# Nanobody substitutions against holo-[acyl-carrier-protein] synthase

The target is holo-[acyl-carrier-protein] synthase from the Bacillus cereus group, and the binder is a nanobody.

Target sequence: MILGIGFDLVEIERVSRIYKRSPRILQTFLTNKEKVYFDQIMNEHRKFEWLSGRFSAKEAAIKAISSGLGILIKFTDIEILYDELGRPTICLTDEIQSKLLFRVNWNLSITHTKTTAGAFVIIEKIL

Starting nanobody, numbered sequentially from its first residue like the target: QVQLVESGGGLVQAGGSLKVSCAASGRDVFILIFAWFRQAPGKEREFVSGIDWLERTLYADSVKGRFTISRDNTKNTVSLQMDSLKPEDTAVYYCAAGDGFASLGYIKRSADYWGQGTQVTVSS

Structure prediction before any mutation:
């Protein structure tokens, strides 16, 4: 059963400009593990593709959980890293996970053009 | 530490226009989400409009098409242009801001910073 859906688009250049103006934005946006991954990206274009993908993915996730379950979460309550197959996966903090009355599956897809990053999130109930 | 100071309130005739402004000071305020709320006498504070750091906007149904929110990140100001004003728009207007979280639609439950308000009075 689908519980919630979220979708978001962001302009990569706008994300890069804001980061370059104030790199401290990462403190309000990324977890420590995500910051480590971001710092390891050497190619500048790929770096801001990645960052913009995370913005859109976290916005989409927040939209999905708030519209589906009425739960408010912050960007740093969401961690998006890679599973064993290299797929981006959503993890919530244990504190937020305990607020859920039942278990859910997060389905995430991230894509981009040269100028735009986008993400789509579906939350499904697990029995 | 973020401080928000509203200005531009006043008395205006019904059908008129007024612009209220919010000056934000503090570290990295350009990344905040900003919103305007209002509270009429004897009523609960209600959301009016919001704007995120990407300049995406949201409006309450009661003001959509009449009010316009904008921000100037070089001056760190947020403005609300209020057109076609009605007596029902009479309220204290508050500027609010939220740190680096979620959807703009949820600023009303999680605003971290508040101004002291500016009175807007619309006479019949």
């Amino acid at each position: 059963m689908i519980l919630g859906i979220g979708f978001d688009l962001v302009e990569i250049e706008r994300v890069s400009r804001i980061y370059k103006r104030s790199p401290r934005i990462l403190q309000t946006f990324l977890t420590n593990k995500e910051k480590v991954y971001f710092d390891q990206i050497m190619n500048e274009h790929r770096k801001f593709e990645w960052l913009s993908g995370r913005f859109s993915a976290k916005e989409a996730a927040i939209k999905a959980i708030s519209s589906g379950l009425g739960i408010l979460i912050k960007f740093t309550d969401i961690e998006i890293l890679y599973d064993e197959l290299g797929r981006p996966t959503i993890c919530l903090t244990d504190e937020i996970q305990s607020k859920l009355l039942f278990r859910v599956n997060w389905n995430l897809s991230i894509t981009h053009t040269k100028t735009t990053a986008g993400a789509f999130v579906i939350i499904e109930k697990i029995l | 530490q973020v401080q928000l100071v509203e200005s531009g309130g006043g008395l205006v005739q019904a059908g008129g226009s007024l612009k209220v402004s919010c000056a934000a000071s503090g570290r990295d305020v350009f990344i905040l989400i900003f919103a305007w709320f209002r509270q009429a006498p004897g009523k609960e504070r209600e959301f009016v409009s919001g704007i995120d750091w990407l300049e995406r906007t949201l409006y309450a149904d009661s003001v959509k098409g009449r009010f316009t929110i904008s921000r100037d990140n070089t001056k760190n100001t947020v403005s609300l242009q209020m057109d076609s004003l009605k007596p029902e728009d009479t309220a204290v207007y508050y500027c609010a801001a939220g740190d680096g979280f979620a959807s703009l639609g949820y600023i009303k439950r999680s605003a971290d910073y508040w101004g002291q308000g500016t009175q807007v009075t619309v006479s019949s």

All structures, contacts and binding outcomes described here were computed, and none was measured in an experiment.

## D28S

The first substitution was in CDR1 of the nanobody, where D28 made a hydrogen bond to the target's S22 and a salt bridge with its R24. S22 sits in a loop and R24 in a helix. Serine is smaller than aspartate and still polar, but it carries no charge.

This design was much less likely to bind, by the model, so D28 was kept. No reliable placement emerged for S28, so its new contacts can't be read. The likely reason is the lost negative charge, which had a natural partner in the positively charged R24.

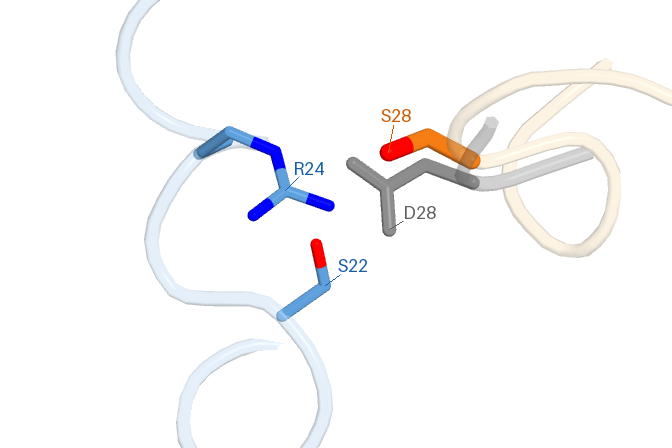
D28S in CDR1, with the variant laid onto the earlier design's pose: old side chain gray, new one orange, and target residues S22 and R24 blue. In every panel, a dashed line is a polar contact in that particular model; only those that persist from model to model count as bonds in the text.

## I31R

Also in CDR1, I31 rested against the target's I25, a contact between two greasy side chains. I31R replaced it with a longer, positively charged residue.

The design was predicted to bind more weakly than the best design so far, which was still the starting nanobody. Here too the model gave no trustworthy position for the new side chain. A plausible reading is that a charged group is a poor match for the hydrophobic I25.

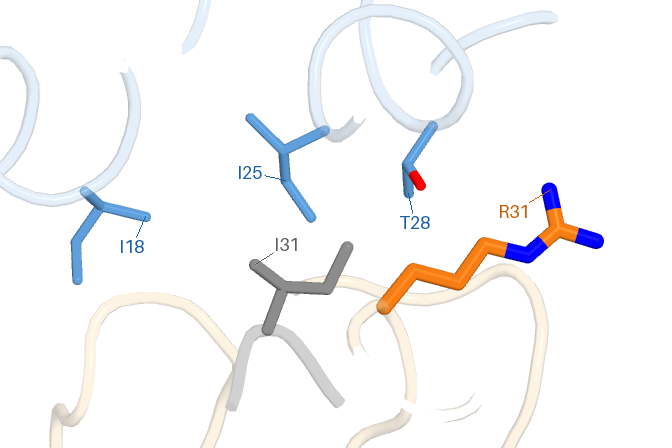
I31R in CDR1, shown with target residues I18, I25 and T28.

## F30E

Between those two positions sits F30, whose ring lay against the target's I18, R21 and S22. F30E exchanged this large aromatic for a negatively charged side chain.

By the model, the design was about as likely to bind as before, and F30 stayed. E30 formed a hydrogen bond to S22 and kept contact with it, but no longer touched I18 or R21. The new polar contact may have offset the lost packing.

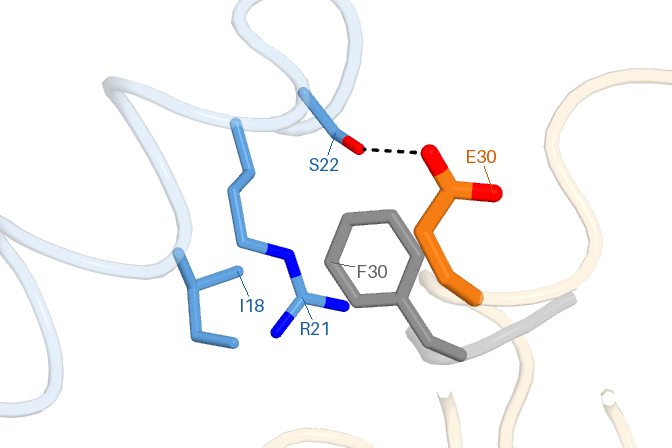
F30E in CDR1, shown with target residues I18, R21 and S22.

## Y106I

On the CDR3 side of the interface, Y106 packed on the target's S66, in a helix, and L72, in a loop. Y106I removed the aromatic ring and the hydroxyl but left a hydrophobic side chain.

Predicted binding was essentially unchanged, and Y106 was retained. I106 packed on the target's K74 instead of S66 and L72. The contacts moved without a clear gain or loss, which suggests that this position did not depend on tyrosine.

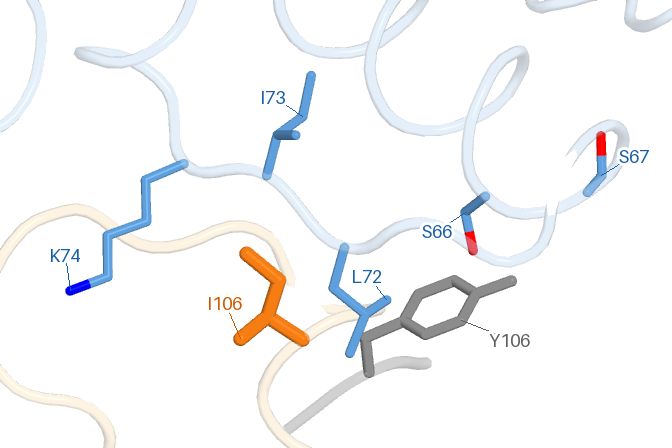
Y106I in CDR3, shown with target residues S66, S67, L72, I73 and K74.

## F101R

F101, also in CDR3, made only marginal contact with the target's F75. F101R put a long, positively charged side chain in place of this mostly unused aromatic.

This design was predicted to bind more tightly and became the best design so far, so R101 was carried forward. R101 packed on the target's T28, and its backbone hydrogen-bonded with the backbone of F75. Nearby, the binder's L54 gained contact with V15 and F55, and S103 with F75, while R109 lost its hydrogen bond to the backbone of G70. R101 also sat close to K74, a like charge that should count against it. The longer side chain's added contact probably outweighed that cost.

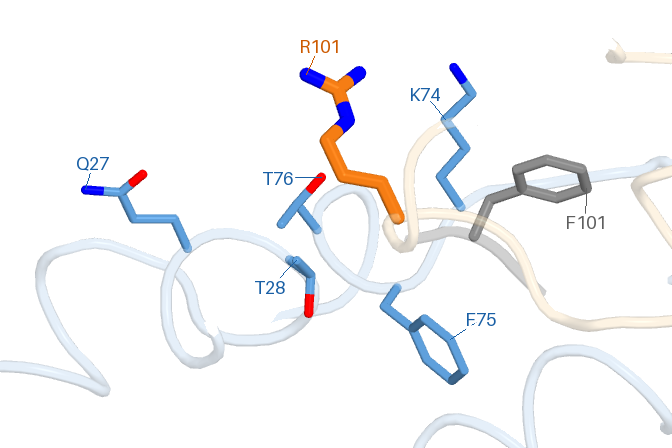
F101R in CDR3, shown with target residues Q27, T28, K74, F75 and T76.

## I31L

With R101 in place, position 31 was revisited. I31 still packed on the target's I25, and I31L swapped it for another hydrophobic residue of the same size but different shape.

The model saw no real difference in binding, and I31 remained. L31 packed on I25 just as isoleucine had, and the binder's R56 gained contact with the target's F55. Keeping the hydrophobic character probably explains why this change was tolerated.

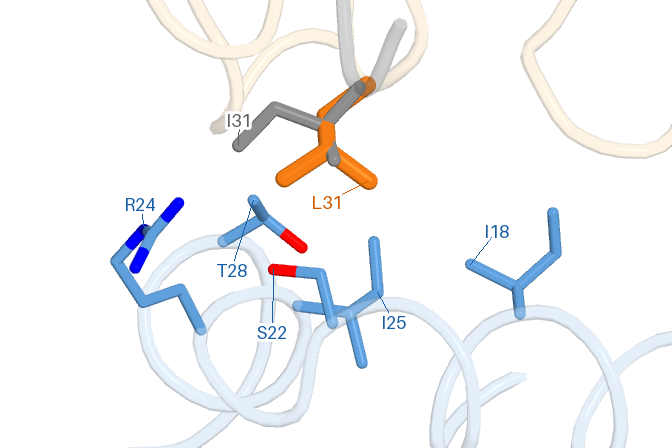
I31L in CDR1, shown with target residues I18, S22, R24, I25 and T28.

## Y106A

In the R101 background, Y106 packed on the target's L72 and K74. Y106A cut the side chain back to a single methyl group.

Even so, the design came out level with the best design so far in predicted binding, and Y106 was kept. A106 made no lasting contact with the target. Elsewhere, the binder's I31 and W53 picked up contact with T28, and L54 with I18, while F30 and N73 lost contacts to R21 and S103 lost its contact with F75. These shifts may have balanced out, but they do not establish why so large a truncation cost so little.

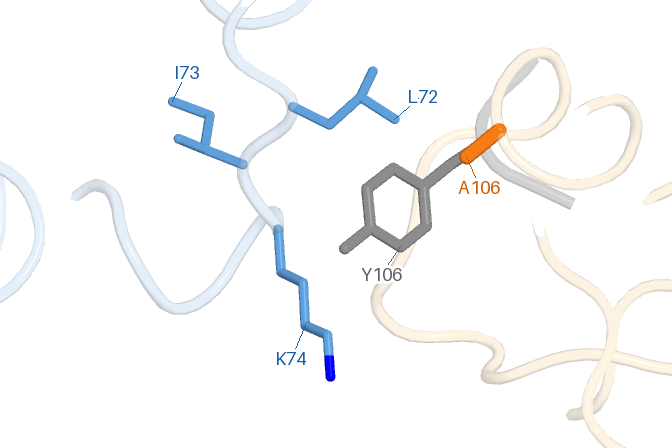
Y106A in CDR3, shown with target residues L72, I73 and K74.

## R109K

R109, near the end of CDR3, packed on the target's L72. R109K kept the positive charge but changed the shape of the side chain.

Predicted binding held steady, and arginine stayed. K109 packed on L72 in the same way, although S103 lost contact with F75 and Y106 with K74. Because charge and the main contact were both preserved, a neutral result is unsurprising.

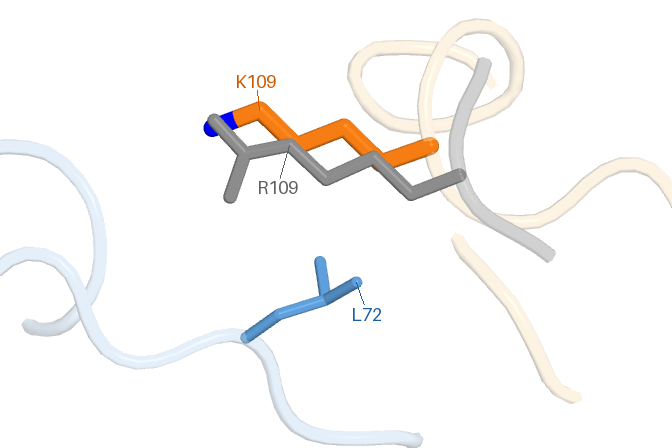
R109K in CDR3, shown with target residue L72.

## A102Y

Next to R101, A102 only grazed the target's K74 and F75. A102Y introduced a large aromatic side chain with a polar hydroxyl.

The design was more likely to bind, by the model, and Y102 joined R101 in the best design so far. Y102 packed on the target's I73 and K74. Contacts also rearranged elsewhere: F30 reached I25, I31 reached T28 and L54 reached I18, while F30 and N73 lost contacts to R21 and S103 lost F75. The extra aromatic surface against I73 and K74 is the most direct explanation for the gain.

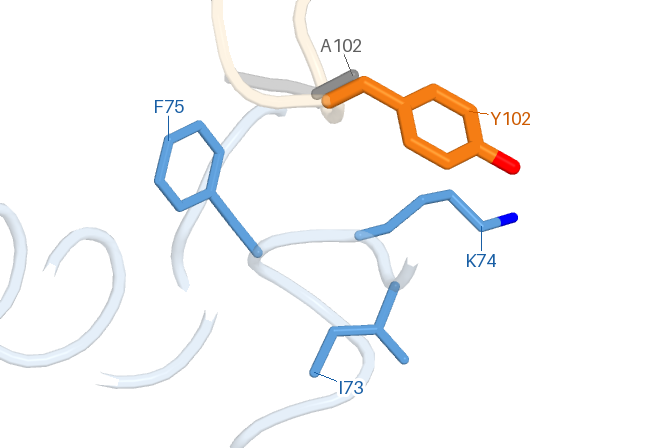
A102Y in CDR3, shown with target residues I73, K74 and F75.

## I31L again

I31L, tested earlier, was made once more in this new background. I31 now packed on the target's T28 as well as I25.

This time the design was predicted to bind more tightly, and L31 was carried forward. L31 touched the same two residues as isoleucine, so its own contacts do not explain the gain. Other changes were seen: the binder's E55 formed a salt bridge with the target's R21, R56 packed on F55, and L54 lost its packing on R14. The new charge pairing may have contributed, but the predicted benefit evidently depended on the surrounding sequence.

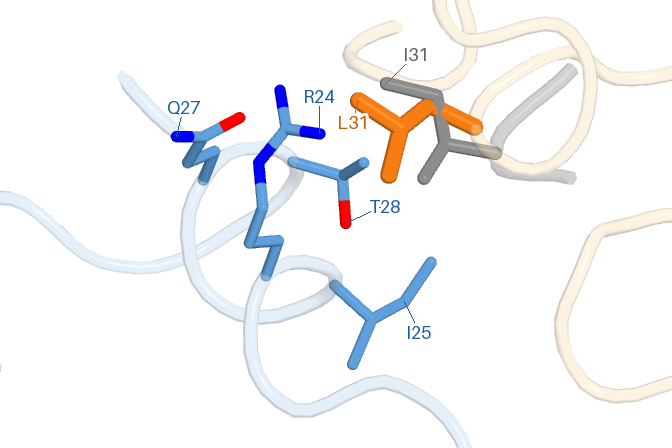
I31L in CDR1, shown with target residues R24, I25, Q27 and T28.

## F30D

F30 now packed on the target's S22 and R24. F30D replaced it with a short, negatively charged side chain.

The model rated this design on a par with the best so far, and F30 was retained. D30 formed a salt bridge with R24, while L31 gained contact with R24 and E55 with I18. As with F30E, new polar interactions may have compensated for the missing aromatic ring.

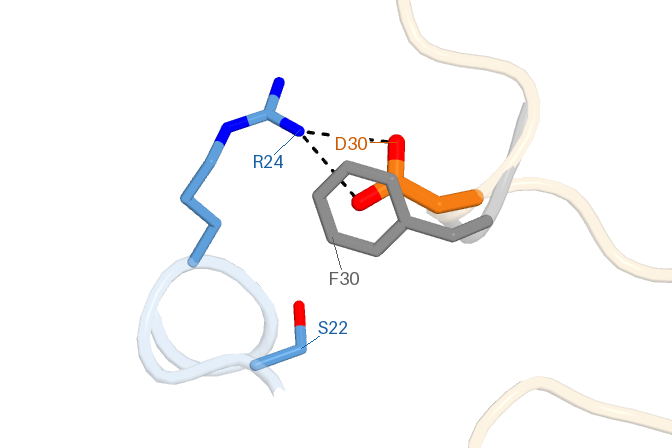
F30D in CDR1, shown with target residues S22 and R24.

## Y106W

Y106 had become better engaged, packing on the target's I62, S66 and L72 and hydrogen-bonding to S66 and to the backbone of I62. Y106W enlarged the aromatic system and removed the hydroxyl.

No meaningful change in binding was predicted, and tyrosine stayed. W106 still packed on S66 and L72 but lost the hydrogen bonds and the contact with I62. The binder's D52 also came close to E59, a like charge. Retained aromatic packing may have covered part of the loss.

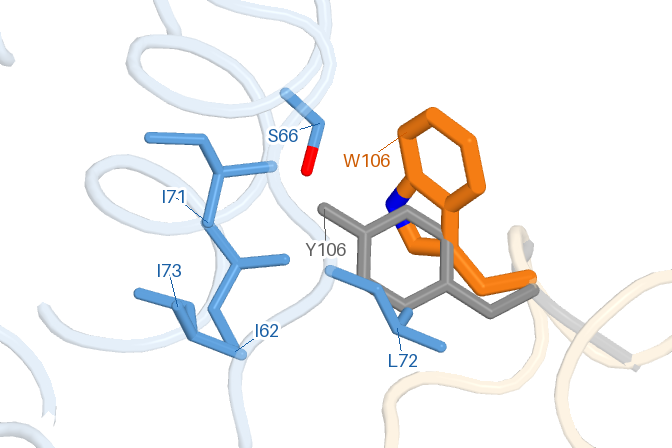
Y106W in CDR3, shown with target residues I62, S66, I71, L72 and I73.

## F30M

F30 was next exchanged for methionine, a flexible, uncharged hydrophobic residue. The phenylalanine was still packing on the target's S22 and R24.

The design again matched the best so far in predicted binding, and F30 remained. M30 made only slight contact with S22 and R24, while L31 gained contact with R24. Together with the acidic variants, this suggests that position 30 has no strict side-chain requirement.

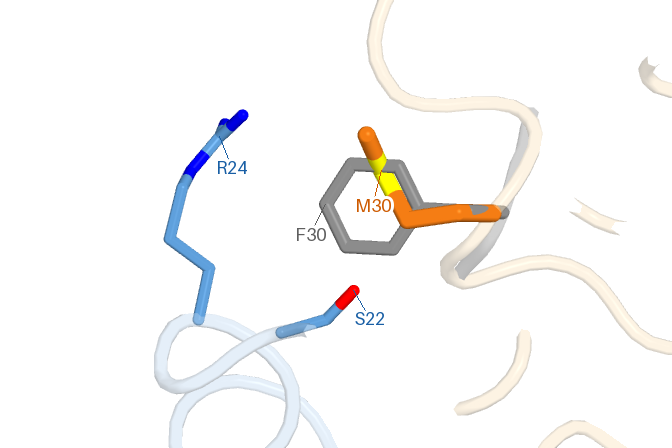
F30M in CDR1, shown with target residues S22 and R24.

## Y102H

Y102 packed on the target's L72, I73 and K74. Y102H kept a ring at this position, but a smaller and more polar one.

It was predicted to bind more weakly, so Y102 was kept. H102 held on to K74 but lost L72 and I73, and Y106 lost its packing on I62 and S66. The smaller ring probably covers the hydrophobic part of this loop less well.

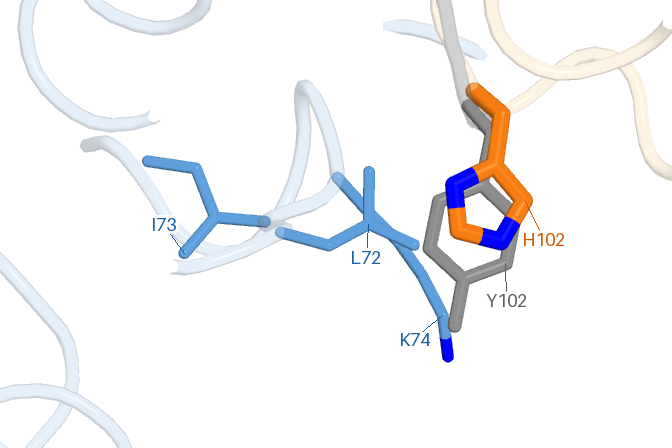
Y102H in CDR3, shown with target residues L72, I73 and K74.

## D99N

D99, at the start of CDR3, touched the target's K74 only lightly. D99N kept nearly the same size and removed the negative charge.

By the model, this design was less likely to bind, and D99 stayed. N99 made no lasting contact with the target. R101 gained a hydrogen bond to the backbone of Q27 and was no longer close to K74, changes that would not by themselves account for the poorer prediction. The missing negative charge near the positive K74 is a possible cause, though the contacts leave this uncertain.

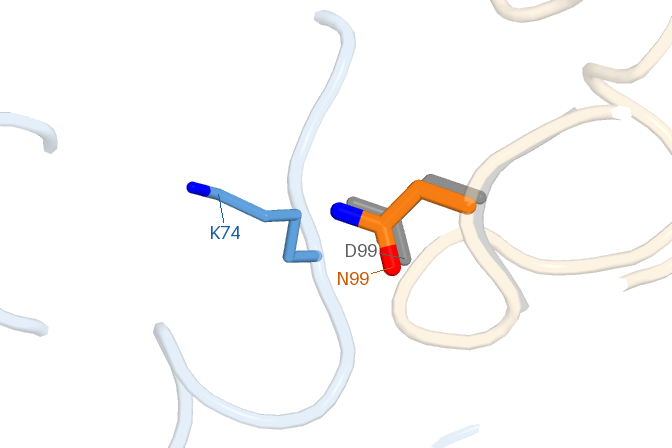
D99N in CDR3, shown with target residue K74.

## S103K

S103 made a hydrogen bond to the target's E59 and packed on I62. S103K introduced a much longer, positively charged side chain.

The design was predicted to bind more weakly, and S103 was retained. K103 packed on E59, I62 and F75, but Y106 lost its contacts with I62 and S66. Having an opposite charge near E59 was evidently not enough. Lysine's bulk may fit poorly here, although the lost Y106 contacts are a doubtful explanation, since Y106A had been tolerated in an earlier background.

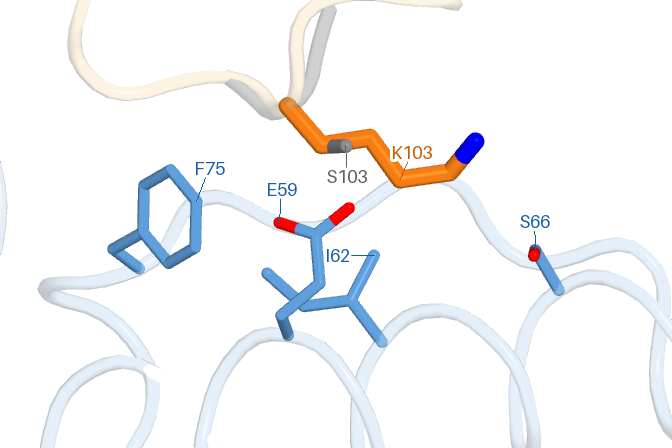
S103K in CDR3, shown with target residues E59, I62, S66 and F75.

## The final design: I31L/F101R/A102Y

The best design overall carries three substitutions, and the model rates it far more likely to bind than the starting nanobody.

Final nanobody: QVQLVESGGGLVQAGGSLKVSCAASGRDVFLLIFAWFRQAPGKEREFVSGIDWLERTLYADSVKGRFTISRDNTKNTVSLQMDSLKPEDTAVYYCAAGDGRYSLGYIKRSADYWGQGTQVTVSS

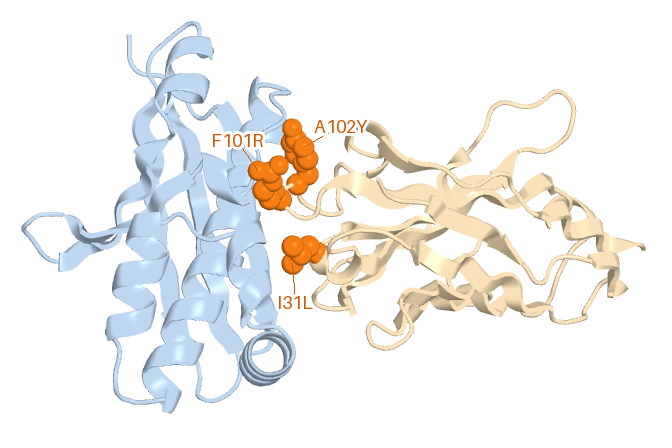
The whole final complex, with the target pale blue, the binder pale orange and the side chains that differ from the start as orange spheres.

## What this target wants from a binder

The predictions favor a negative charge at position 28, facing the target's R24. Losing it in D28S brought the largest predicted drop. Position 31 should be hydrophobic, to pack on I25 and T28. Arginine was unfavorable there, while leucine helped only once Y102 had joined R101. Position 30 is permissive: phenylalanine, methionine and both acidic residues scored alike.

In CDR3, the predictions favor arginine over phenylalanine at 101, beside T28 and F75, despite the nearby K74. At 102 they favor a large aromatic: tyrosine packs on L72, I73 and K74, and was preferred to both alanine and histidine. Aspartate at 99 and a small, polar serine at 103 also appear worth keeping. Position 106 tolerated isoleucine, alanine and tryptophan, although alanine and isoleucine were tried only before Y102 and L31 were in place. Position 109 accepted lysine for arginine, so the positive charge may matter there, but no uncharged residue was tried.

In CDR2, W53 and L54 supply hydrophobic contact around I18, T28 and F55, while E55 and R56 pair with R21 and D8. These residues were never varied, so their importance is inferred from the modelled contacts alone.

The main things to avoid, going by the predictions, are removing the acidic groups at 28 and 99, placing a positive charge at 31, and putting a long, charged side chain at 103.